The starting design was a 119-residue nanobody that sat against its target, a DUF1971 domain-containing protein from an unclassified Nitrospira, mainly through its second complementarity-determining region (CDR2). All structures and effects on binding were computed rather than measured.

Target sequence: MMTEERSLPDDVEPSGKTPLFTNETVPDKILNHHELQAATWGLLTVEAGTVSFFRQGDDAPLAVILPEKPFVILPEEVHYVRLSEDAKFFVTFYKRAKS

Starting binder: EVQLVESGGGLVQPGRSLTLSCAASGFTVEDYEMGWYRQAPGKQRELVAAINAYFISYADSVKGRFTISRDNAKNSIYLQMNSLRPEDTALYYCARERGFSHPDEDPVWGQGTQVTVSS

The predicted pose of the binder on its target:
């Protein structure tokens, strides 16, 4: 089943992005449990350090995100993140091209 | 003129539900990060829930019990509060936040609506 594959759909395009976050600048809204809107995907890109991605209810991270491989965040997936001390990352948001 | 008007507060028993509404004028809510905050007497104001074009976030203390939503046609946001507890007692404020998109614009606050949870 393709539901565990994490990729951006072919028909989405960039809609916005966050600033580059560090431990000093990341808002609690990002660190705490949150979810993307319906039909909104995120691409988490790490520039330094690591970001651990946790789904709600899991004891272990779904992924430890590294600079060489951006991570896809699915719509409506409740999650939170934890940052290494030297983490620098941002999220690019994608929405479907047609509305 | 930018205004935010909250409504829907009241006195309820523990375990019951309330829906708060925030009607906005003078700007389009879809373009901004909007939030619900609350302040109990003698405590600092705290974020309850936030919504923007991309994501929804909740304080850990309300997660699973409260739901924020937006109705763009009515230019309004809402807070559905289920399973209310005495510690949810507070004055609840609607806010237009700076977010990532409007860093130079001052936050705008409503006057607040009181929620009291008591047996």
């Amino acid at each position: 089943m393709m539901t565990e594959e994490r990729s951006l759909p072919d028909d989405v395009e960039p809609s916005g992005k966050t600033p580059l976050f560090t431990n000093e600048t990341v808002p609690d809204k990002i660190l705490n449990h949150h979810e993307l809107q319906a039909a909104t995907w995120g691409l988490l890109t790490v520039e330094a350090g690591t970001v651990s991605f946790f789904r709600q209810g899991d004891d272990a991270p779904l992924a430890v995100i590294l600079p060489e491989k951006p991570f896809v965040i699915l719509p409506e997936e409740v999650h939170y993140v934890r940052l290494s001390e030297d983490a620098k990352f941002f999220v690019t948001f994608y929405k479907r091209a047609k509305s | 003129e930018v205004q935010l008007v909250e409504s829907g507060g009241g006195l309820v028993q523990p375990g019951r539900s309330l829906t708060l509404s925030c009607a906005a004028s003078g700007f389009t809510v879809e373009d901004y990060e909007m939030g619900w905050y609350r302040q109990a007497p003698g405590k600092q104001r705290e974020l309850v829930a936030a919504i923007n074009a991309y994501f929804i976030s909740y304080a850990d203390s309300v997660k699973g019990r409260f739901t924020i939503s937006r109705d763009n046609a009515k230019n309004s946001i809402y807070l559905q509060m289920n399973s209310l507890r005495p510690e949810d007692t507070a004055l609840y404020y609607c806010a237009r936040e700076r977010g990532f998109s409007h860093p130079d614009e001052d936050p705008v606050w409503g006057q607040g609506t009181q929620v009291t949870v008591s047996s």

Residues are numbered sequentially along each chain, not by an antibody scheme. The backbone of binder residues N52, A53, Y54 and I56 made hydrogen bonds to target strands at E35, Q37 and K95. On a short target helix, K29 formed salt bridges with binder E33 and E97, while F100 of CDR3 rested on a target loop. Each candidate was built on, and compared with, the best design so far, termed the reference.

## Candidate 1: S57D and F100V

The prediction for S57D with F100V was greatly impaired binding. Binder S57 had lain against target K29 and hydrogen-bonded to its backbone, and F100 had covered target T18, P19 and F21. The variant could not be placed reliably, and either the new charge or the lost ring may have been responsible.

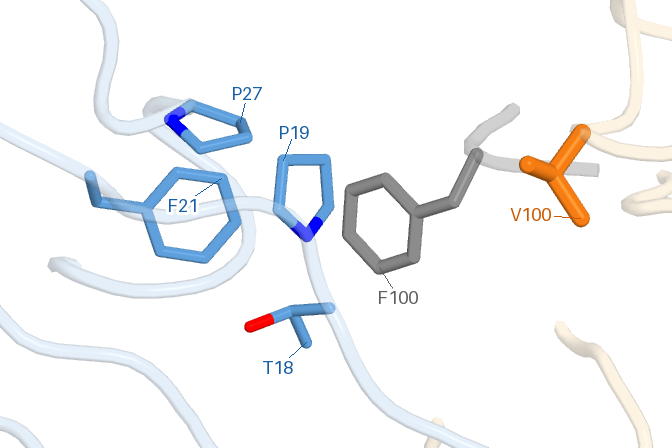
F100V laid onto the reference pose, with the old side chain gray, the new one orange and target T18, P19, F21 and P27 blue. Throughout, dashed lines are the polar contacts of just the one model drawn; the description keeps to bonds found in a majority of the models.

## Candidate 2: Y54F and R98P

Carrying Y54F and R98P, the binder was predicted to attach about as firmly as before, and neither edit was kept. Removing the hydroxyl cost a hydrogen bond to the backbone of target S15, but the ring stayed among target S15, T40, F93 and K95 and also reached G16. Binder position 98 made no lasting contact in either form.

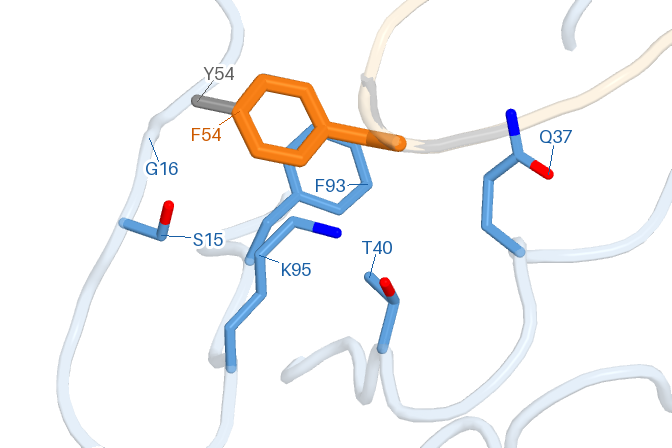
Y54F among target S15, G16, Q37, T40, F93 and K95.

## Candidate 3: N52D and Y54F

When the binder carried N52D and Y54F, its computed affinity fell. Both original residues had hydrogen-bonded to target Q37 through their backbones, and the variant had no dependable pose. Since Y54F had been tolerated in candidate 2, N52D was the likelier cause.

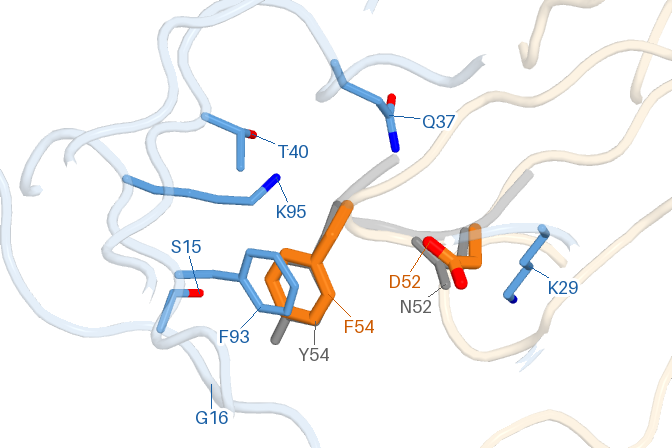
N52D and Y54F near target S15, K29, Q37, F93 and K95.

## Candidate 4: Y54F and E105Y

In modelled binding, the variant with Y54F and E105Y was essentially unchanged, and the reference stood. Binder F54 again traded the hydrogen bond to target S15 for contact with G16. Neither glutamate nor tyrosine at binder position 105 engaged the target steadily.

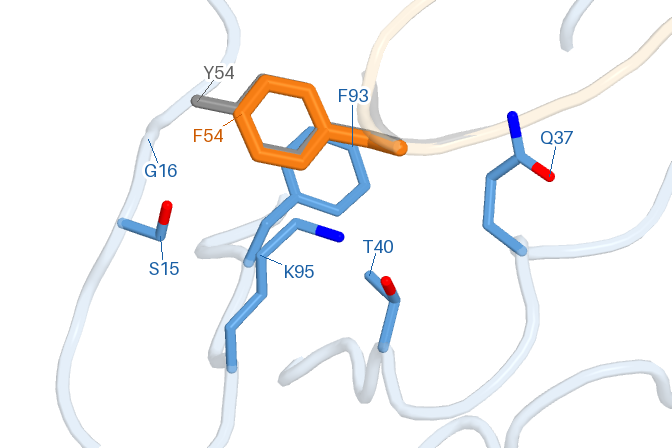
Y54F beside target S15, G16, T40, F93 and K95.

## Candidate 5: E33R and E97Q

Swapping in E33R and E97Q gave a much weaker predicted binder. Both glutamates had paired with the positive charge of target K29. The edits removed both acids and put a like charge nearby, which plausibly explained why no reliable pose emerged, although their separate effects were unresolved.

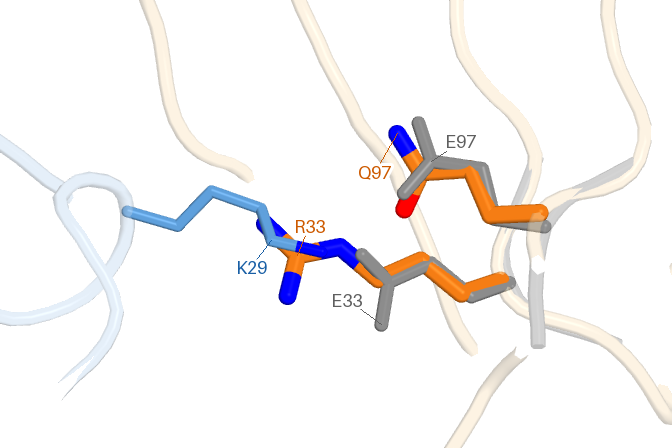
E33R and E97Q laid onto the reference pose beside target K29.

## Candidate 6: Y54L

The Y54L variant lost much of its predicted affinity. Binder Y54 had packed among target S15, T40, F93 and K95, whereas the leucine variant's placement was uncertain. Given the tolerance of phenylalanine, this site appeared to need a flat aromatic ring, beyond hydrophobicity alone.

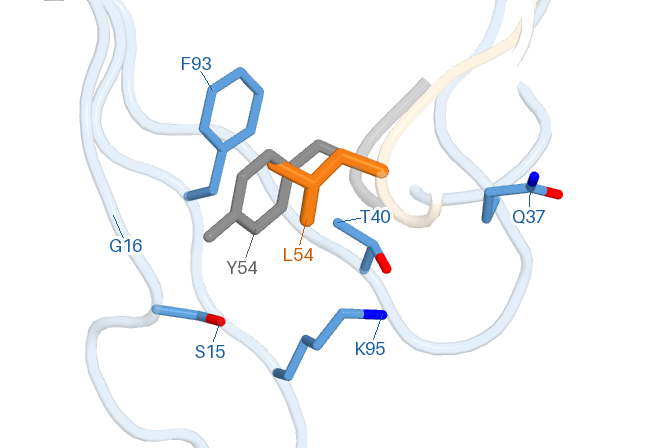
Y54L among target S15, Q37, T40, F93 and K95.

## Candidate 7: S57E

For S57E, the calculation returned severely impaired binding. The small serine had hydrogen-bonded to the backbone of target K29, and no trustworthy pose was found with glutamate. Together with candidate 1, this suggested that an acid suited the spot poorly, perhaps because a carboxylate cannot donate a hydrogen bond as a hydroxyl does.

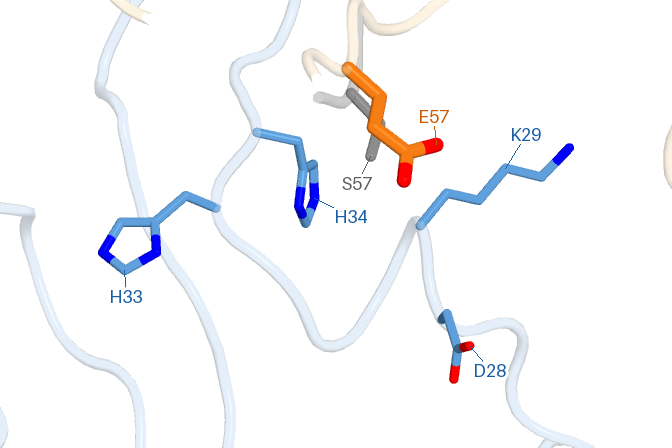
S57E near target D28, K29, H33 and H34.

## Candidate 8: Y54F and S101Y

With Y54F and S101Y, the binder was expected to hold the target with roughly equal firmness. Binder Y101 gained a hydrogen bond to the backbone of target K17, where serine had made no stable contact, while F54 lacked the bond to target S15. The exchange brought no clear net benefit and was not retained.

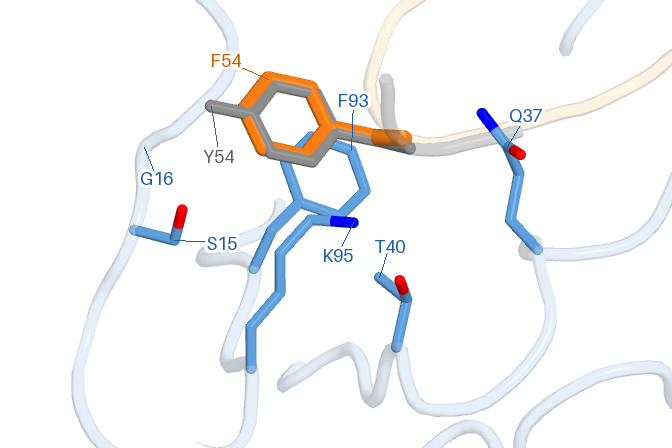
Y54F with target S15, Q37, F93 and K95.

## Candidate 9: N52D

Once the binder carried N52D alone, its predicted affinity dropped, supporting the reading of candidate 3. Aspartate could in principle have kept the backbone bond from N52 to target Q37, so that contact did not explain the loss, and the new pose was too uncertain to interpret.

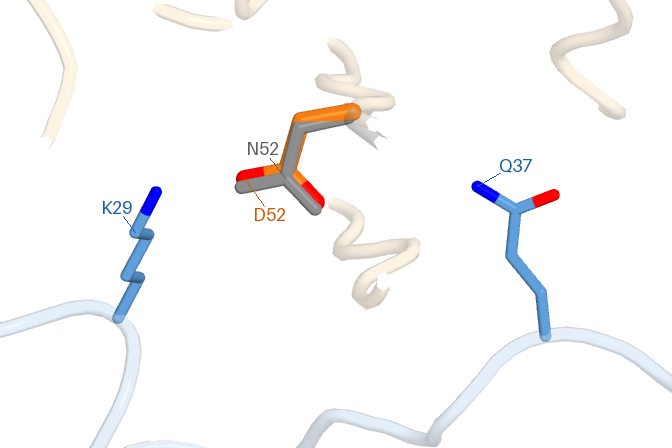
N52D near target K29 and Q37.

## Candidate 10: Y54R

In computed binding, the Y54R variant was heavily impaired. A flexible, positive side chain replaced the ring that had rested against target F93 and K95, and no settled pose remained. Repulsion from K95 may have contributed, but loss of the ring would account for leucine and arginine alike.

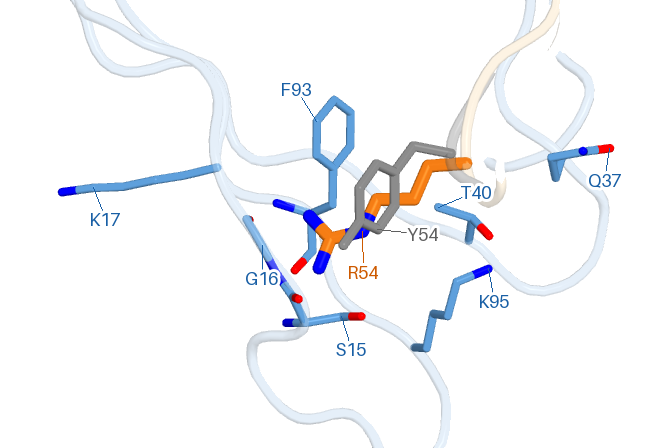
Y54R laid onto the reference pose among target S15, T40, F93 and K95.

## Candidate 11: E33D and Y58T

Introducing E33D and Y58T produced a far stronger predicted binder, which became the reference. The shorter D33 kept the salt bridge to target K29. Binder Y58 had only grazed target N32 and H33, whereas T58 formed a backbone-to-backbone hydrogen bond with H33. Binder F55 also gained contact with target H34, and binder F100 with target K29. Smaller side chains, including a strand-favoring threonine, may have allowed closer seating, but neither edit could be credited alone.

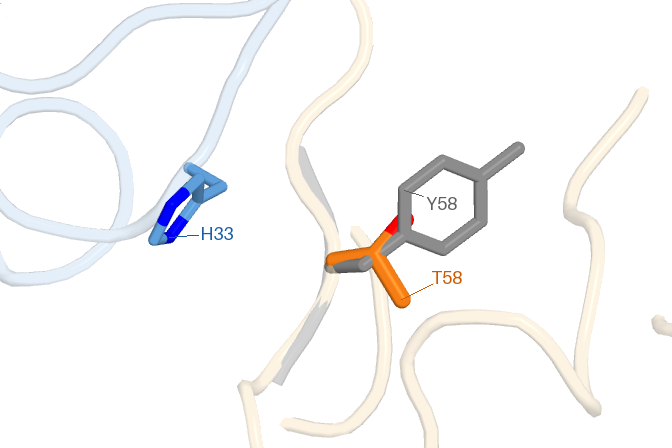
Y58T beside target H33.

## Candidate 12: F55S

The F55S variant suffered a large loss of modelled affinity. Binder F55 had nestled among target K29, I30, H34, L36 and F93, of which serine reached only L36. Binder F100 also lost touch with target K29. A small polar residue probably left this largely hydrophobic site unfilled.

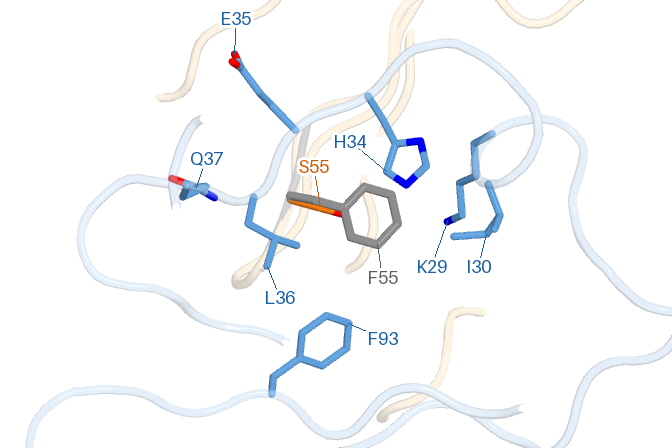
F55S among target K29, I30, H34, L36 and F93.

## Candidate 13: G99R

The prediction for G99R was improved binding, and the edit joined the reference. Binder G99 had barely brushed target K29, and R99 made no persistent contact, although binder L47 now met target D28. Replacing a flexible glycine may have steadied CDR3, but the direct contacts did not explain the gain.

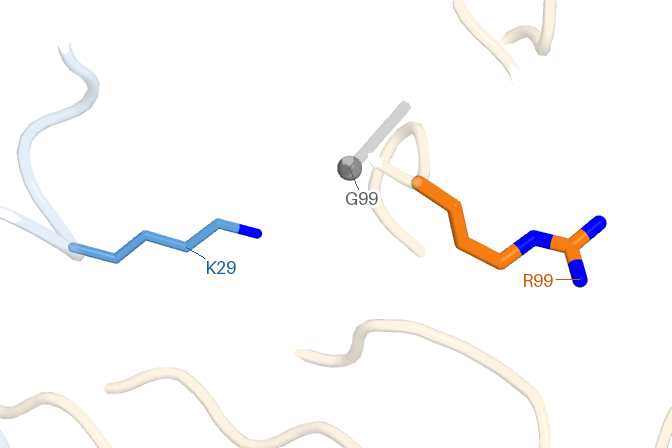
G99R near target K29.

## Candidate 14: F55Y

Bearing F55Y, the binder was predicted to attach far less firmly. Tyrosine kept most of the ring's neighbors but lost target H34, while binder L47 and F100 parted from target D28 and K29, respectively. The site seemed to have little room for an added polar hydroxyl.

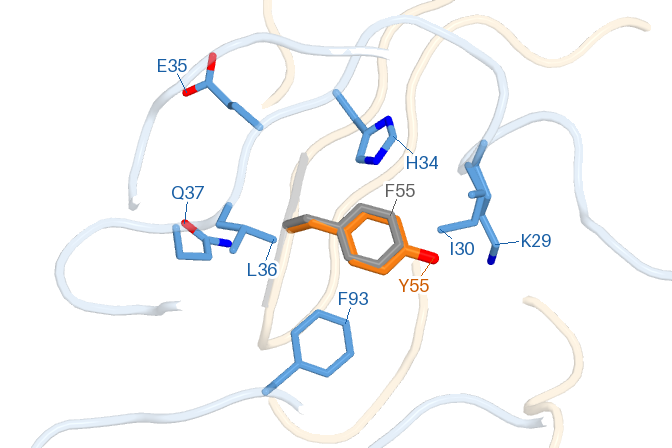
F55Y among target K29, I30, H34, L36 and F93.

## Candidate 15: I56Y

When the binder carried I56Y, its expected affinity declined. The backbone hydrogen bond with target E35 persisted, and tyrosine added packing against target Q37, so the contacts offered no clear cause. The branched isoleucine may simply have suited the local backbone better.

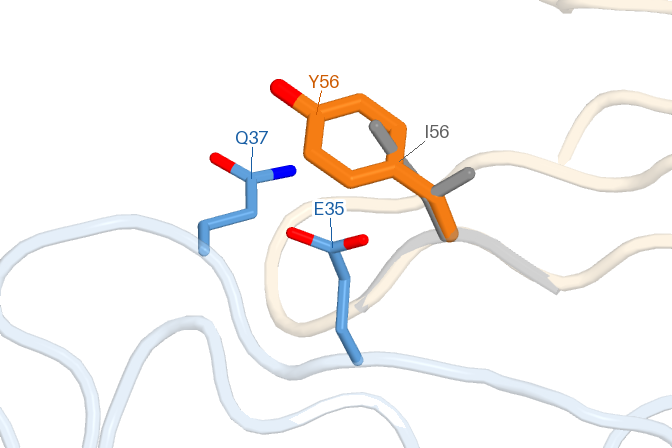
I56Y beside target E35 and Q37.

## Candidate 16: D33E and T58Y

In predicted binding, the variant with D33E and T58Y was greatly impaired. These edits reversed candidate 11 while keeping R99. The salt bridge to target K29 and the backbone bond to target H33 both survived, so their mere presence could not explain the smaller pair's advantage. Binder L47 left target D28 and binder I56 met target Q37, consistent with a shift in seating.

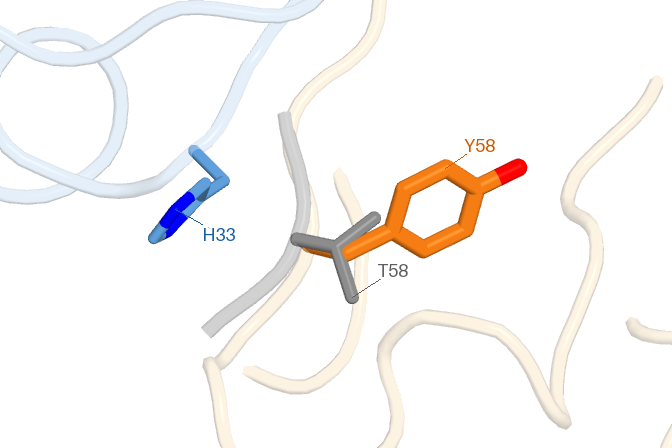
T58Y beside target H33.

## Candidate 17: A53Q

Swapping in A53Q left the design binding much like the reference in the model, and the edit was not adopted. Both residues hydrogen-bonded to target K95 through the binder backbone, which probably made the side chain of little consequence.

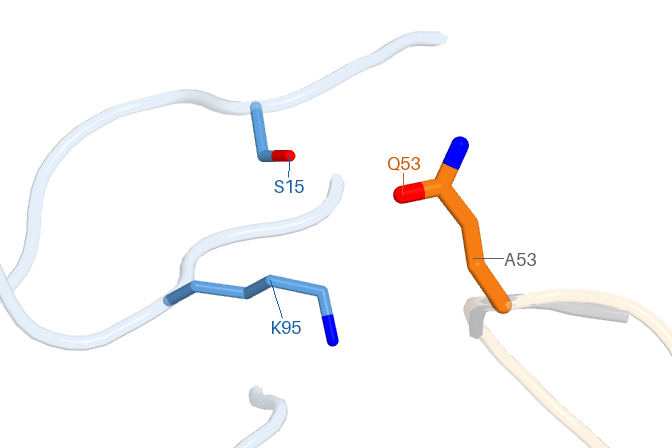
A53Q near target S15 and K95.

## The resulting design

The best design carried E33D, Y58T and G99R, and was predicted to bind far better than the starting nanobody.

Final binder: EVQLVESGGGLVQPGRSLTLSCAASGFTVEDYDMGWYRQAPGKQRELVAAINAYFISTADSVKGRFTISRDNAKNSIYLQMNSLRPEDTALYYCARERRFSHPDEDPVWGQGTQVTVSS

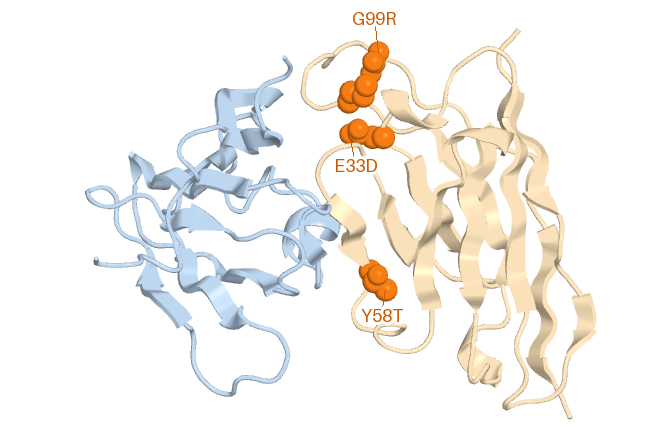
The final complex, with the target pale blue, the binder pale orange and side chains that differ from the start as orange spheres.

For this target, the predictions favored a binder whose CDR2 backbone paired with target H33, E35 and Q37 while presenting two aromatic rings. Binder position 54 accepted tyrosine or phenylalanine, but not leucine or arginine. Position 55 was best served by phenylalanine, with both serine and tyrosine strongly disfavored. Target K29 was the other anchor, favoring acids at binder positions 33 and 97 and a small hydrogen-bonding serine at 57. Binder F100 covered the neighboring target loop, although it was never edited alone.

The predictions further preferred binder D33 and T58 as a pair, arginine over glycine at 99, and isoleucine over tyrosine at 56. They argued against acids at binder positions 52 and 57, and against removing both salt bridges to target K29.